Substitutions in an antibody Fv designed against the SCA7 domain of ataxin-7-like protein 1

The target was the SCA7 domain of human ataxin-7-like protein 1.

Target sequence: RRLSEREFDPNKHCGVLDPETKKPCTRSLTCKTHSLSHRRAVPGRKKQFDLLLAEHKAKSREKEVKDK

Starting Fv: VH: QVQLQQSGPRLVRPSQTLSLTCAISGDSINAVYSAWSWIRQSPSRGLEWLGRTLYLSKWNNDYAVSVKSRITVNPDTSRNQFTLQLNSVTPEDTALYYCARAVGTGALFDIWGQGTLVTVSS VL: QSALTQPASVSGSPGQSITISCTGTSSDVELFIFVSWYQQHPDKAPKVLLYEVKKASSGVSSRFSGSKSGNTASLTISGLQAEDQADYHCSSLVTPNTWVFGGGTKLTVL

A model of the two together, with the target as the first chain:
């Protein structure tokens, strides 16, 4: 695959297909561009999307507290 | 234009392995988010999705629960084709087998092969 | 005992509208936004009409429309024509990685 496709990580990224570019979205799991339903349907994640999202949000809260 | 051309035997004996090949022209098997799928059709069960291989960051293979223990779908990037292997077949596996391309996350099977009628009989 | 239930047959006269239903049992309603519809004429492979409930595939007539309510999706064919006589199949995601088809509906144009 192309170099940009190798950078996509289904466990850290939105992953929804952009119909024009034919590439997976590389925004975070909290992507504002693609709906929750579409993000949930992305294949290849190591665990259910909602669990990955909860872990991502917990890590972001942890970092925010430490940086204050 | 994208076309799928199927090949493989039309008669398989019980307990043997059913093997079919789907050759792709006009597209690359490496196309991101293209799910290269096998679907079969019989009068008693209608259309039945069996499984697929999909490249998204890595090759992802997923199979219907009903055949998961017996099925393998393999991509062959050098020949731009993919295969179905269904082990330990019984007469219940007699069906018209299609390969198909699904695009994106939904069940959008937009390109289908011509179909191969496989009979499992002694 | 298909995971998606469709009526076995539906009939209509030219010019009428008909609707074919597709109902999931116990399925995840949120994944039921990924419903597609296929038309299949005798001895031919299925051809996709709609995806994501109501989005039309390229070249598909606006006479075909789709909707859903809860775990039931519907295909509506308006202005029924003789060439619409075919089998119609629905499909849906069951999990992010697996799909099912409905049992199929034979449409007869009278």
């Amino acid at each position: 695959r192309r170099l940009s496709e190798r950078e996509f990580d289904p466990n850290k990224h939105c992953g929804v297909l952009d119909p024009e570019t034919k590439k997976p979205c590389t925004r975070s799991l909290t992507c504002k561009t693609h709906s929750l339903s579409h993000r949930r349907a992305v294949p290849g994640r190591k665990k259910q999307f909602d669990l990955l999202l909860a872990e991502h949000k917990a890590k972001s809260r942890e970092k925010e507290v430490k940086d204050k | 234009q994208v076309q799928l051309q199927q090949s493989g035997p039309r008669l398989v004996r019980p307990s043997q392995t059913l093997s079919l090949t789907c050759a792709i022209s006009g597209d690359s098997i490496n196309a991101v988010y293209s799910a290269w799928s096998w679907i079969r059709q019989s009068p008693s069960r209608g259309l039945e999705w069996l499984g697929r291989t999909l490249y998204l960051s890595k090759w992802n293979n997923d199979y219907a629960v009903s055949v998961k223990s017996r099925i393998t779908v393999n991509p062959d990037t050098s020949r731009n084709q993919f295969t179905l292997q269904l082990n330990s077949v019984t007469p219940e596996d007699t069906a018209l087998y299609y390969c198909a391309r699904a695009v994106g996350t939904g069940a959008l099977f937009d390109i289908w092969g011509q179909g191969t009628l496989v009979t499992v009989s002694s | 005992q298909s995971a998606l239930t469709q009526p076995a047959s539906v009939s209509g006269s030219p010019g009428q509208s008909i609707t074919i239903s597709c109902t999931g049992t116990s399925s995840d309603v949120e994944l039921f936004i990924f419903v597609s519809w296929y038309q299949q004429h005798p001895d031919k492979a299925p051809k996709v009409l709609l995806y994501e409930v109501k989005k039309a595939s390229s070249g598909v007539s606006s006479r075909f429309s789709g909707s859903k309510s809860g775990n039931t999706a519907s295909l509506t064919i308006s202005g029924l024509q003789a060439e619409d006589q075919a089998d119609y199949h629905c499909s849906s995601l069951v999990t992010p990685n697996t799909w099912v088809f409905g049992g199929g509906t034979k449409l007869t144009v009278l």

All structures and effects on binding were computed, and none was measured.

The first mutant carried L:F34K in CDR-L1 (H: and L: mark the heavy and light chains, target residues have no prefix, and each chain is numbered sequentially). In the starting design, the initial parent, L:Phe34 lay against Ser37, His38 and Ala41 of the target helix. Predicted affinity decreased sharply, and no reliable binding mode emerged. A flexible, charged lysine was probably a poor substitute for a ring covering this surface.

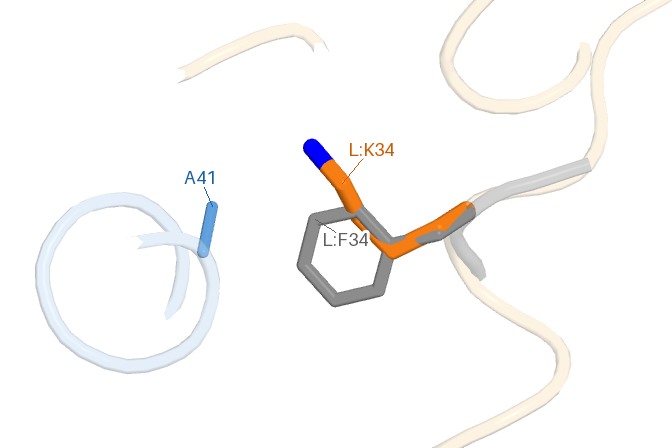
L:F34K near Ala41, with the parent overlaid on the mutant pose; close-ups show the old side chain in gray, the new one in orange and target residues in blue. In every panel, a dashed line is a polar contact in that particular model; a bond that most other predictions lack is treated as absent in the text.

H:L56F enlarged a CDR-H2 leucine that touched Phe8, Pro24 and Pro43. Predicted binding was essentially unchanged, and the parent was kept. The ring reached Leu17 and Val42 but left Pro24. H:Asn60 gained a hydrogen bond to the target backbone while H:Tyr33 and H:Ser57 lost theirs, so gains and losses may have cancelled.

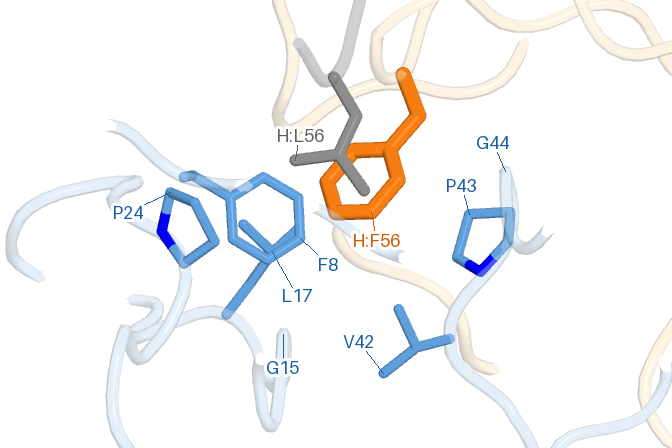
H:L56F with Phe8, Leu17, Pro24, Val42 and Pro43.

H:L56Y replaced the same leucine with tyrosine. The calculation again showed no preference, and the leucine stayed. Tyrosine made the same contacts as phenylalanine and added a hydrogen bond to the Gly15 backbone, but H:Tyr33 lost its own bond there, along with its contacts to Leu17 and Pro43. The two rings appeared to compete for one patch.

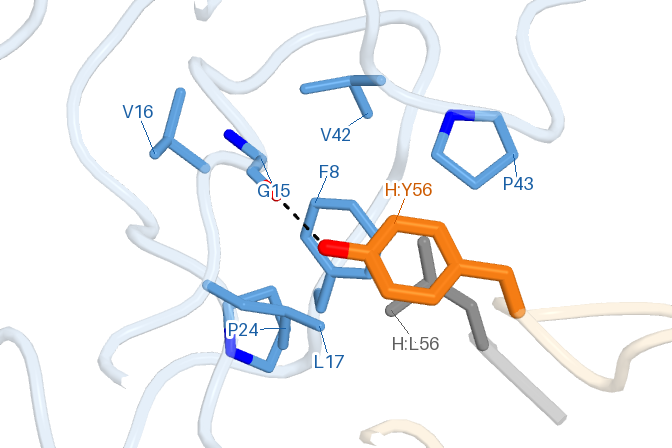
H:L56Y with Phe8, Gly15, Leu17, Val42 and Pro43.

L:L31F altered a CDR-L1 leucine that had no consistent contact with the target. The mutant was predicted to bind more tightly and became the parent. L:Phe31 rested against Arg40 and Ala41, while H:Val32 met Pro24 and L:Leu93 met Ala41. The larger side chain probably bridged a gap to the helix, and the added packing seemed to outweigh the loss of the salt bridge between L:Glu30 and Arg40.

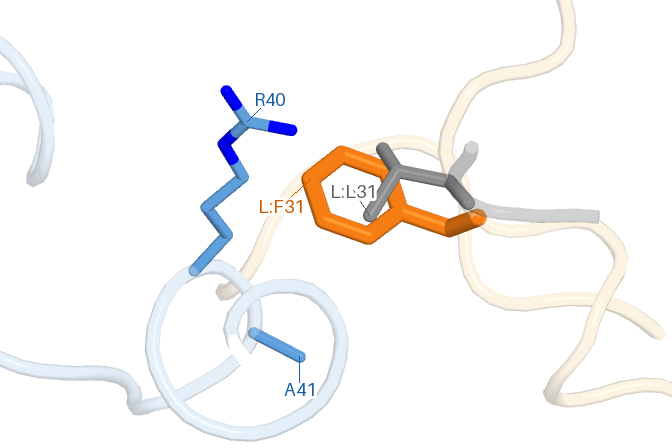
L:L31F with Arg40 and Ala41.

H:Y33M removed a CDR-H1 tyrosine that hydrogen-bonded to the Gly15 backbone and touched Leu17, Pro24 and Pro43. Predicted affinity hardly moved, and the mutant was set aside. Methionine preserved the nonpolar contacts without the hydrogen bond, suggesting that covering this hydrophobic patch was the position's main role.

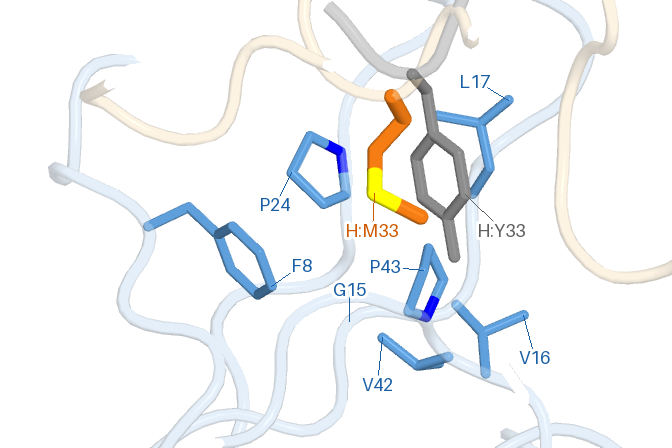
H:Y33M with Gly15, Leu17, Pro24 and Pro43.

L:F31Y added a hydroxyl to the ring lying against Arg40 and Ala41. The substitution was neutral in the calculation and was not retained. Tyrosine touched the same residues, so the shared aromatic ring was probably what mattered.

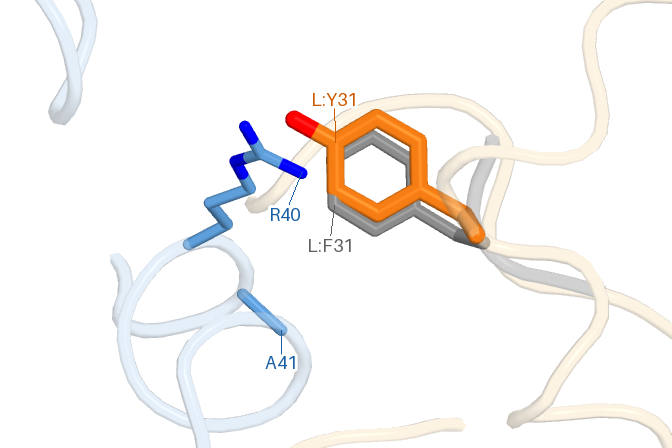
L:F31Y with Arg40 and Ala41.

H:V103T changed a CDR-H3 valine that only grazed Leu17. The mutant was predicted to bind about as well as the parent, which was kept. Threonine made no persistent contact, consistent with a peripheral site that accepted a polar group of similar size.

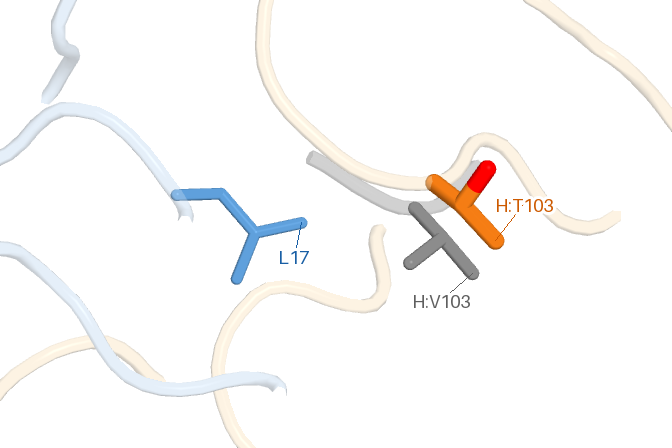
H:V103T with Leu17.

The next mutant combined L:F31Y, L:F34N, L:E52H and L:N97Y. In the parent, L:Phe31 touched Arg40 and Ala41, L:Phe34 touched His38 and Ala41, L:Glu52 hydrogen-bonded to His38, and L:Asn97 brushed Pro43 and Gly44. The combination was strongly disfavored by the calculation, which could not place the Fv with confidence. L:F31Y had been neutral alone, so disruption of the helix contacts at L:34 and L:52 was a plausible cause, although no single substitution could be blamed.

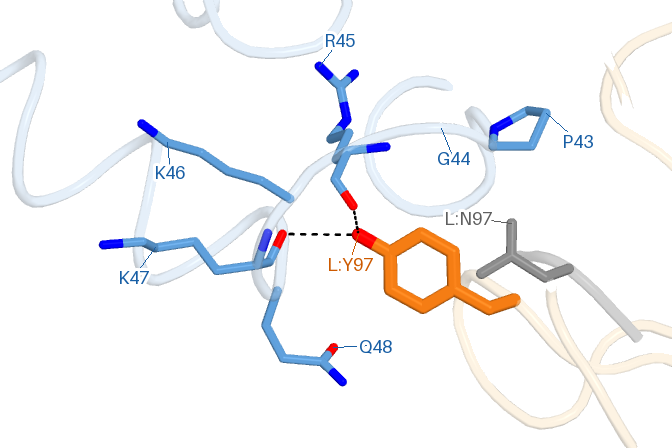
L:N97Y with target residues Pro43 to Gln48.

L:E52L exchanged the CDR-L2 glutamate that bonded to His38 for leucine. This was predicted to diminish binding greatly, and the modelled complex was unreliable. Leucine cannot form a side-chain hydrogen bond, which suggested that His38 needed a polar partner here.

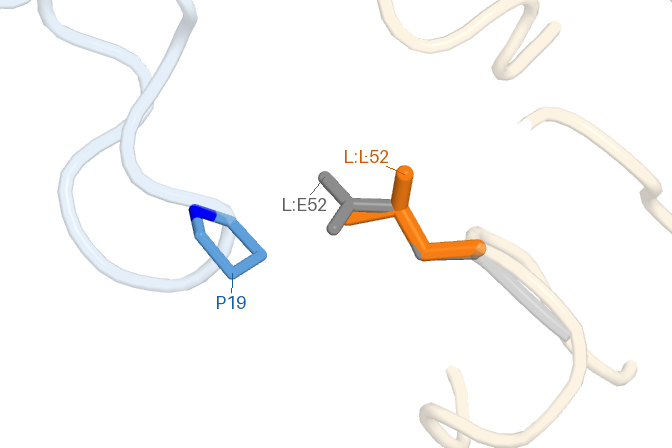
L:E52L near Pro19, with the parent overlaid on the mutant pose.

H:Y33F, H:S57L, H:T105N and L:F34S were introduced together. H:Tyr33 had bonded to Gly15 and covered the Leu17 patch, H:Ser57 had touched Phe8 and Pro10, H:Thr105 had met Ala41, and L:Phe34 had lain against His38 and Ala41. Predicted affinity fell steeply, leaving no trustworthy pose. The effects could not be separated, but this was another large loss in a mutant lacking L:Phe34.

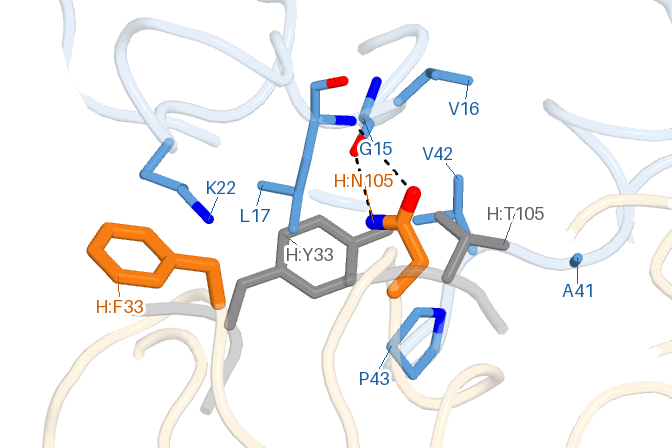
H:T105N and H:Y33F with Gly15, Leu17, Ala41 and Pro43.

H:L54I moved the branch point of a CDR-H2 side chain that contacted Pro43. Computed binding was comparable, and the parent stood. Isoleucine barely reached Pro43, while L:Asn97 now lay against that proline and may have compensated.

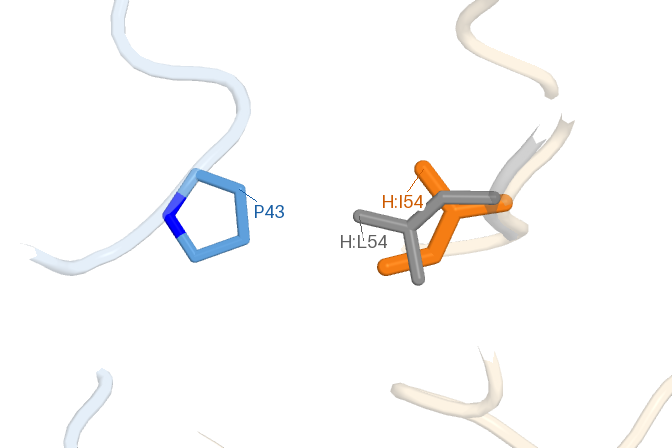
H:L54I with Pro43.

Another mutant carried H:S57G, H:N60H, L:V53T and L:N97D. H:Ser57 had touched Phe8 and Pro10, H:Asn60 had grazed Gly44, L:Asn97 had grazed Pro43 and Gly44, and L:Val53 had made no stable contact. No appreciable change in affinity was predicted, and none of these substitutions was kept. H:His60 met Gly44, and L:Asp97 touched Pro43 and bonded to the Gly44 backbone. These gains were perhaps offset by contacts lost at H:Gly57, H:Leu56 and L:Leu93.

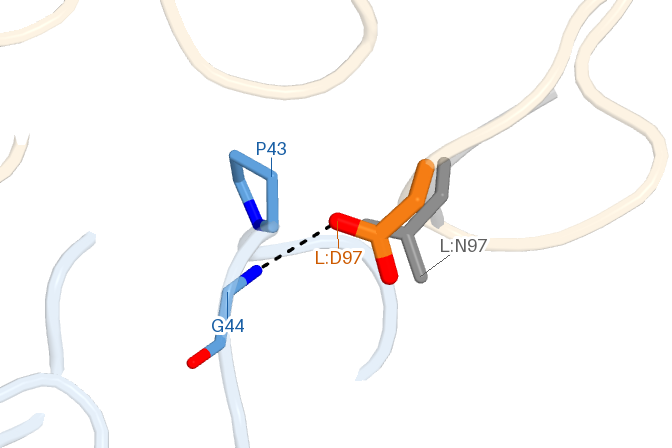
L:N97D with Pro43 and Gly44.

L:I33S shortened a CDR-L1 isoleucine that only skimmed Ser37 and His38 in this parent. The calculation was indifferent, and isoleucine was retained. Serine made no lasting contact, so this position apparently contributed little, unlike its neighbor L:Phe34.

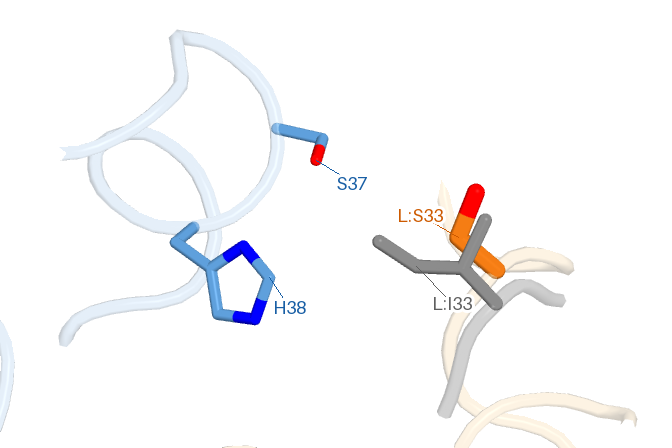
L:I33S with Ser37 and His38.

L:P96F replaced a CDR-L3 proline that sat against Ala41. The mutant was predicted to bind far more weakly, and its placement on the target was uncertain. Phenylalanine may have been too bulky for the space beside Ala41, or the loop may have depended on the rigidity of proline.

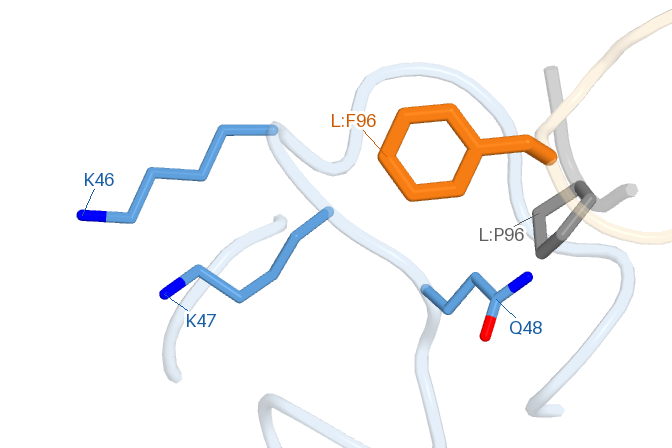
L:P96F near Lys46, Lys47 and Gln48, with the parent overlaid on the mutant pose.

H:A31K, H:Y33M, H:V103T and L:K54R were then combined. Of the old residues, only H:Tyr33 engaged the target substantially, at Gly15, Leu17, Pro24 and Pro43, while H:Val103 grazed Leu17. The set was predicted to boost binding slightly, and this mutant became the parent. H:Met33 touched Phe8, Leu17, Pro24 and Pro43, whereas the other new residues made no steady contact. H:Leu56 traded Pro43 for Pro10 and Gly44. Modest repacking may have helped, but H:Y33M and H:V103T had each been neutral alone, and no one substitution could be credited.

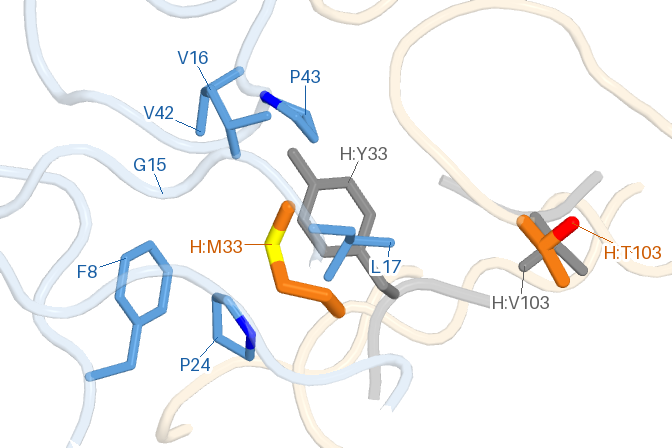
H:Y33M and H:V103T with Phe8, Leu17, Pro24 and Pro43.

A further mutant contained H:V32E, H:G104M, H:T105M and L:N97F. In the new parent, H:Val32 touched Pro24, H:Gly104 brushed Leu17, H:Thr105 met Ala41, and L:Asn97 lay against Pro43 and bonded to the Gly44 backbone. The calculation heavily disfavored the mutant and yielded no dependable complex. A charge beside Pro24, added bulk in CDR-H3 or removal of the hydrogen-bonding amide could each have contributed.

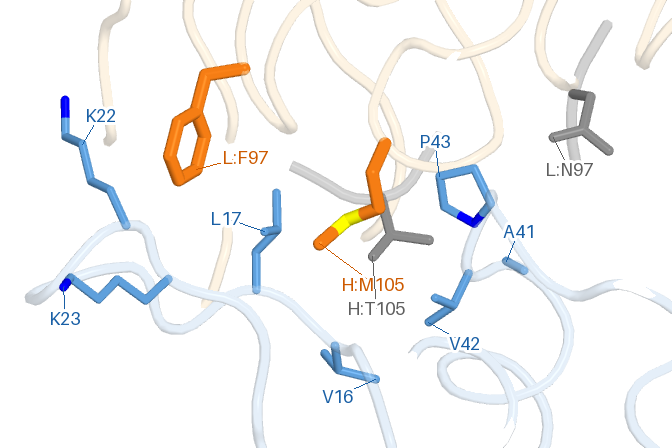
H:T105M and L:N97F with Leu17, Ala41, Val42 and Pro43.

H:T105Y enlarged the CDR-H3 threonine that contacted Ala41. Predicted affinity decreased slightly, and the parent was kept. Tyrosine touched Val16, Ala41 and Pro43 and bonded to the Leu17 backbone, and the salt bridge from L:Glu30 to Arg40 returned, although H:Leu56 lost Gly44. These generally richer contacts did not explain the result.

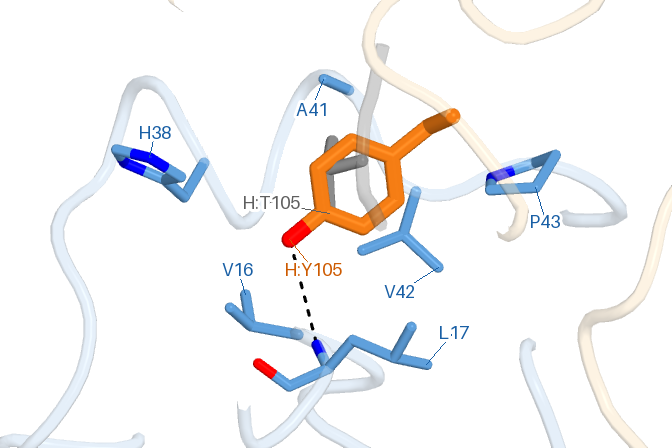
H:T105Y with Val16, Leu17, Ala41 and Pro43.

L:W99V replaced a CDR-L3 tryptophan that had no stable contact with the target. Predicted affinity increased, and the substitution was adopted. Valine did not engage the target either, so direct contacts offered no explanation. A smaller residue may have let the neighboring loops settle more favorably.

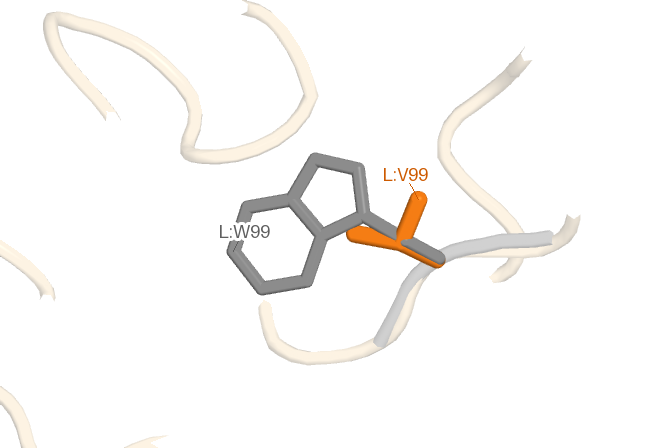
L:W99V, with no target residue near enough to be drawn.

This mutant was the best design overall. It carried H:A31K, H:Y33M, H:V103T, L:L31F, L:K54R and L:W99V and was predicted to bind far more tightly than the starting Fv, although its interface was modelled with only moderate confidence.

Final Fv: VH: QVQLQQSGPRLVRPSQTLSLTCAISGDSINKVMSAWSWIRQSPSRGLEWLGRTLYLSKWNNDYAVSVKSRITVNPDTSRNQFTLQLNSVTPEDTALYYCARATGTGALFDIWGQGTLVTVSS VL: QSALTQPASVSGSPGQSITISCTGTSSDVEFFIFVSWYQQHPDKAPKVLLYEVRKASSGVSSRFSGSKSGNTASLTISGLQAEDQADYHCSSLVTPNTVVFGGGTKLTVL

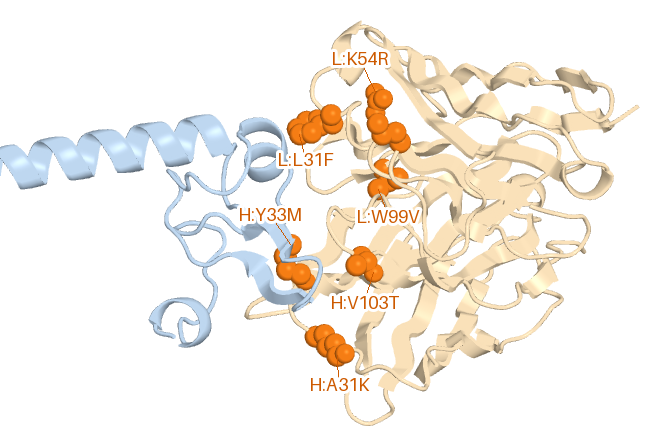
The final complex, with the target in pale blue, the Fv in pale orange and side chains that differ from the start as orange spheres.

Taken together, the predictions favored a light chain fitted closely to the target helix from Ser37 to Ala41. This meant an aromatic ring at L:31 (phenylalanine or tyrosine), phenylalanine at L:34, glutamate at L:52 to bond with His38, and proline at L:96 against Ala41. In the heavy chain, the favored design covered Phe8, Pro10, Leu17, Pro24 and Pro43 with nonpolar side chains at H:32, H:33, H:54 and H:56, and the last three positions accepted other hydrophobic or aromatic residues. A small polar residue at L:97 could bond to the Gly44 backbone, and valine was preferred to tryptophan at L:99, outside the contact surface.

The changes to avoid, according to the calculation, were charged or small polar replacements for L:Phe34, a nonpolar replacement for L:Glu52 and a bulky ring at L:96. Larger residues at H:56 or H:105 brought no predicted gain in affinity, even when they made new contacts.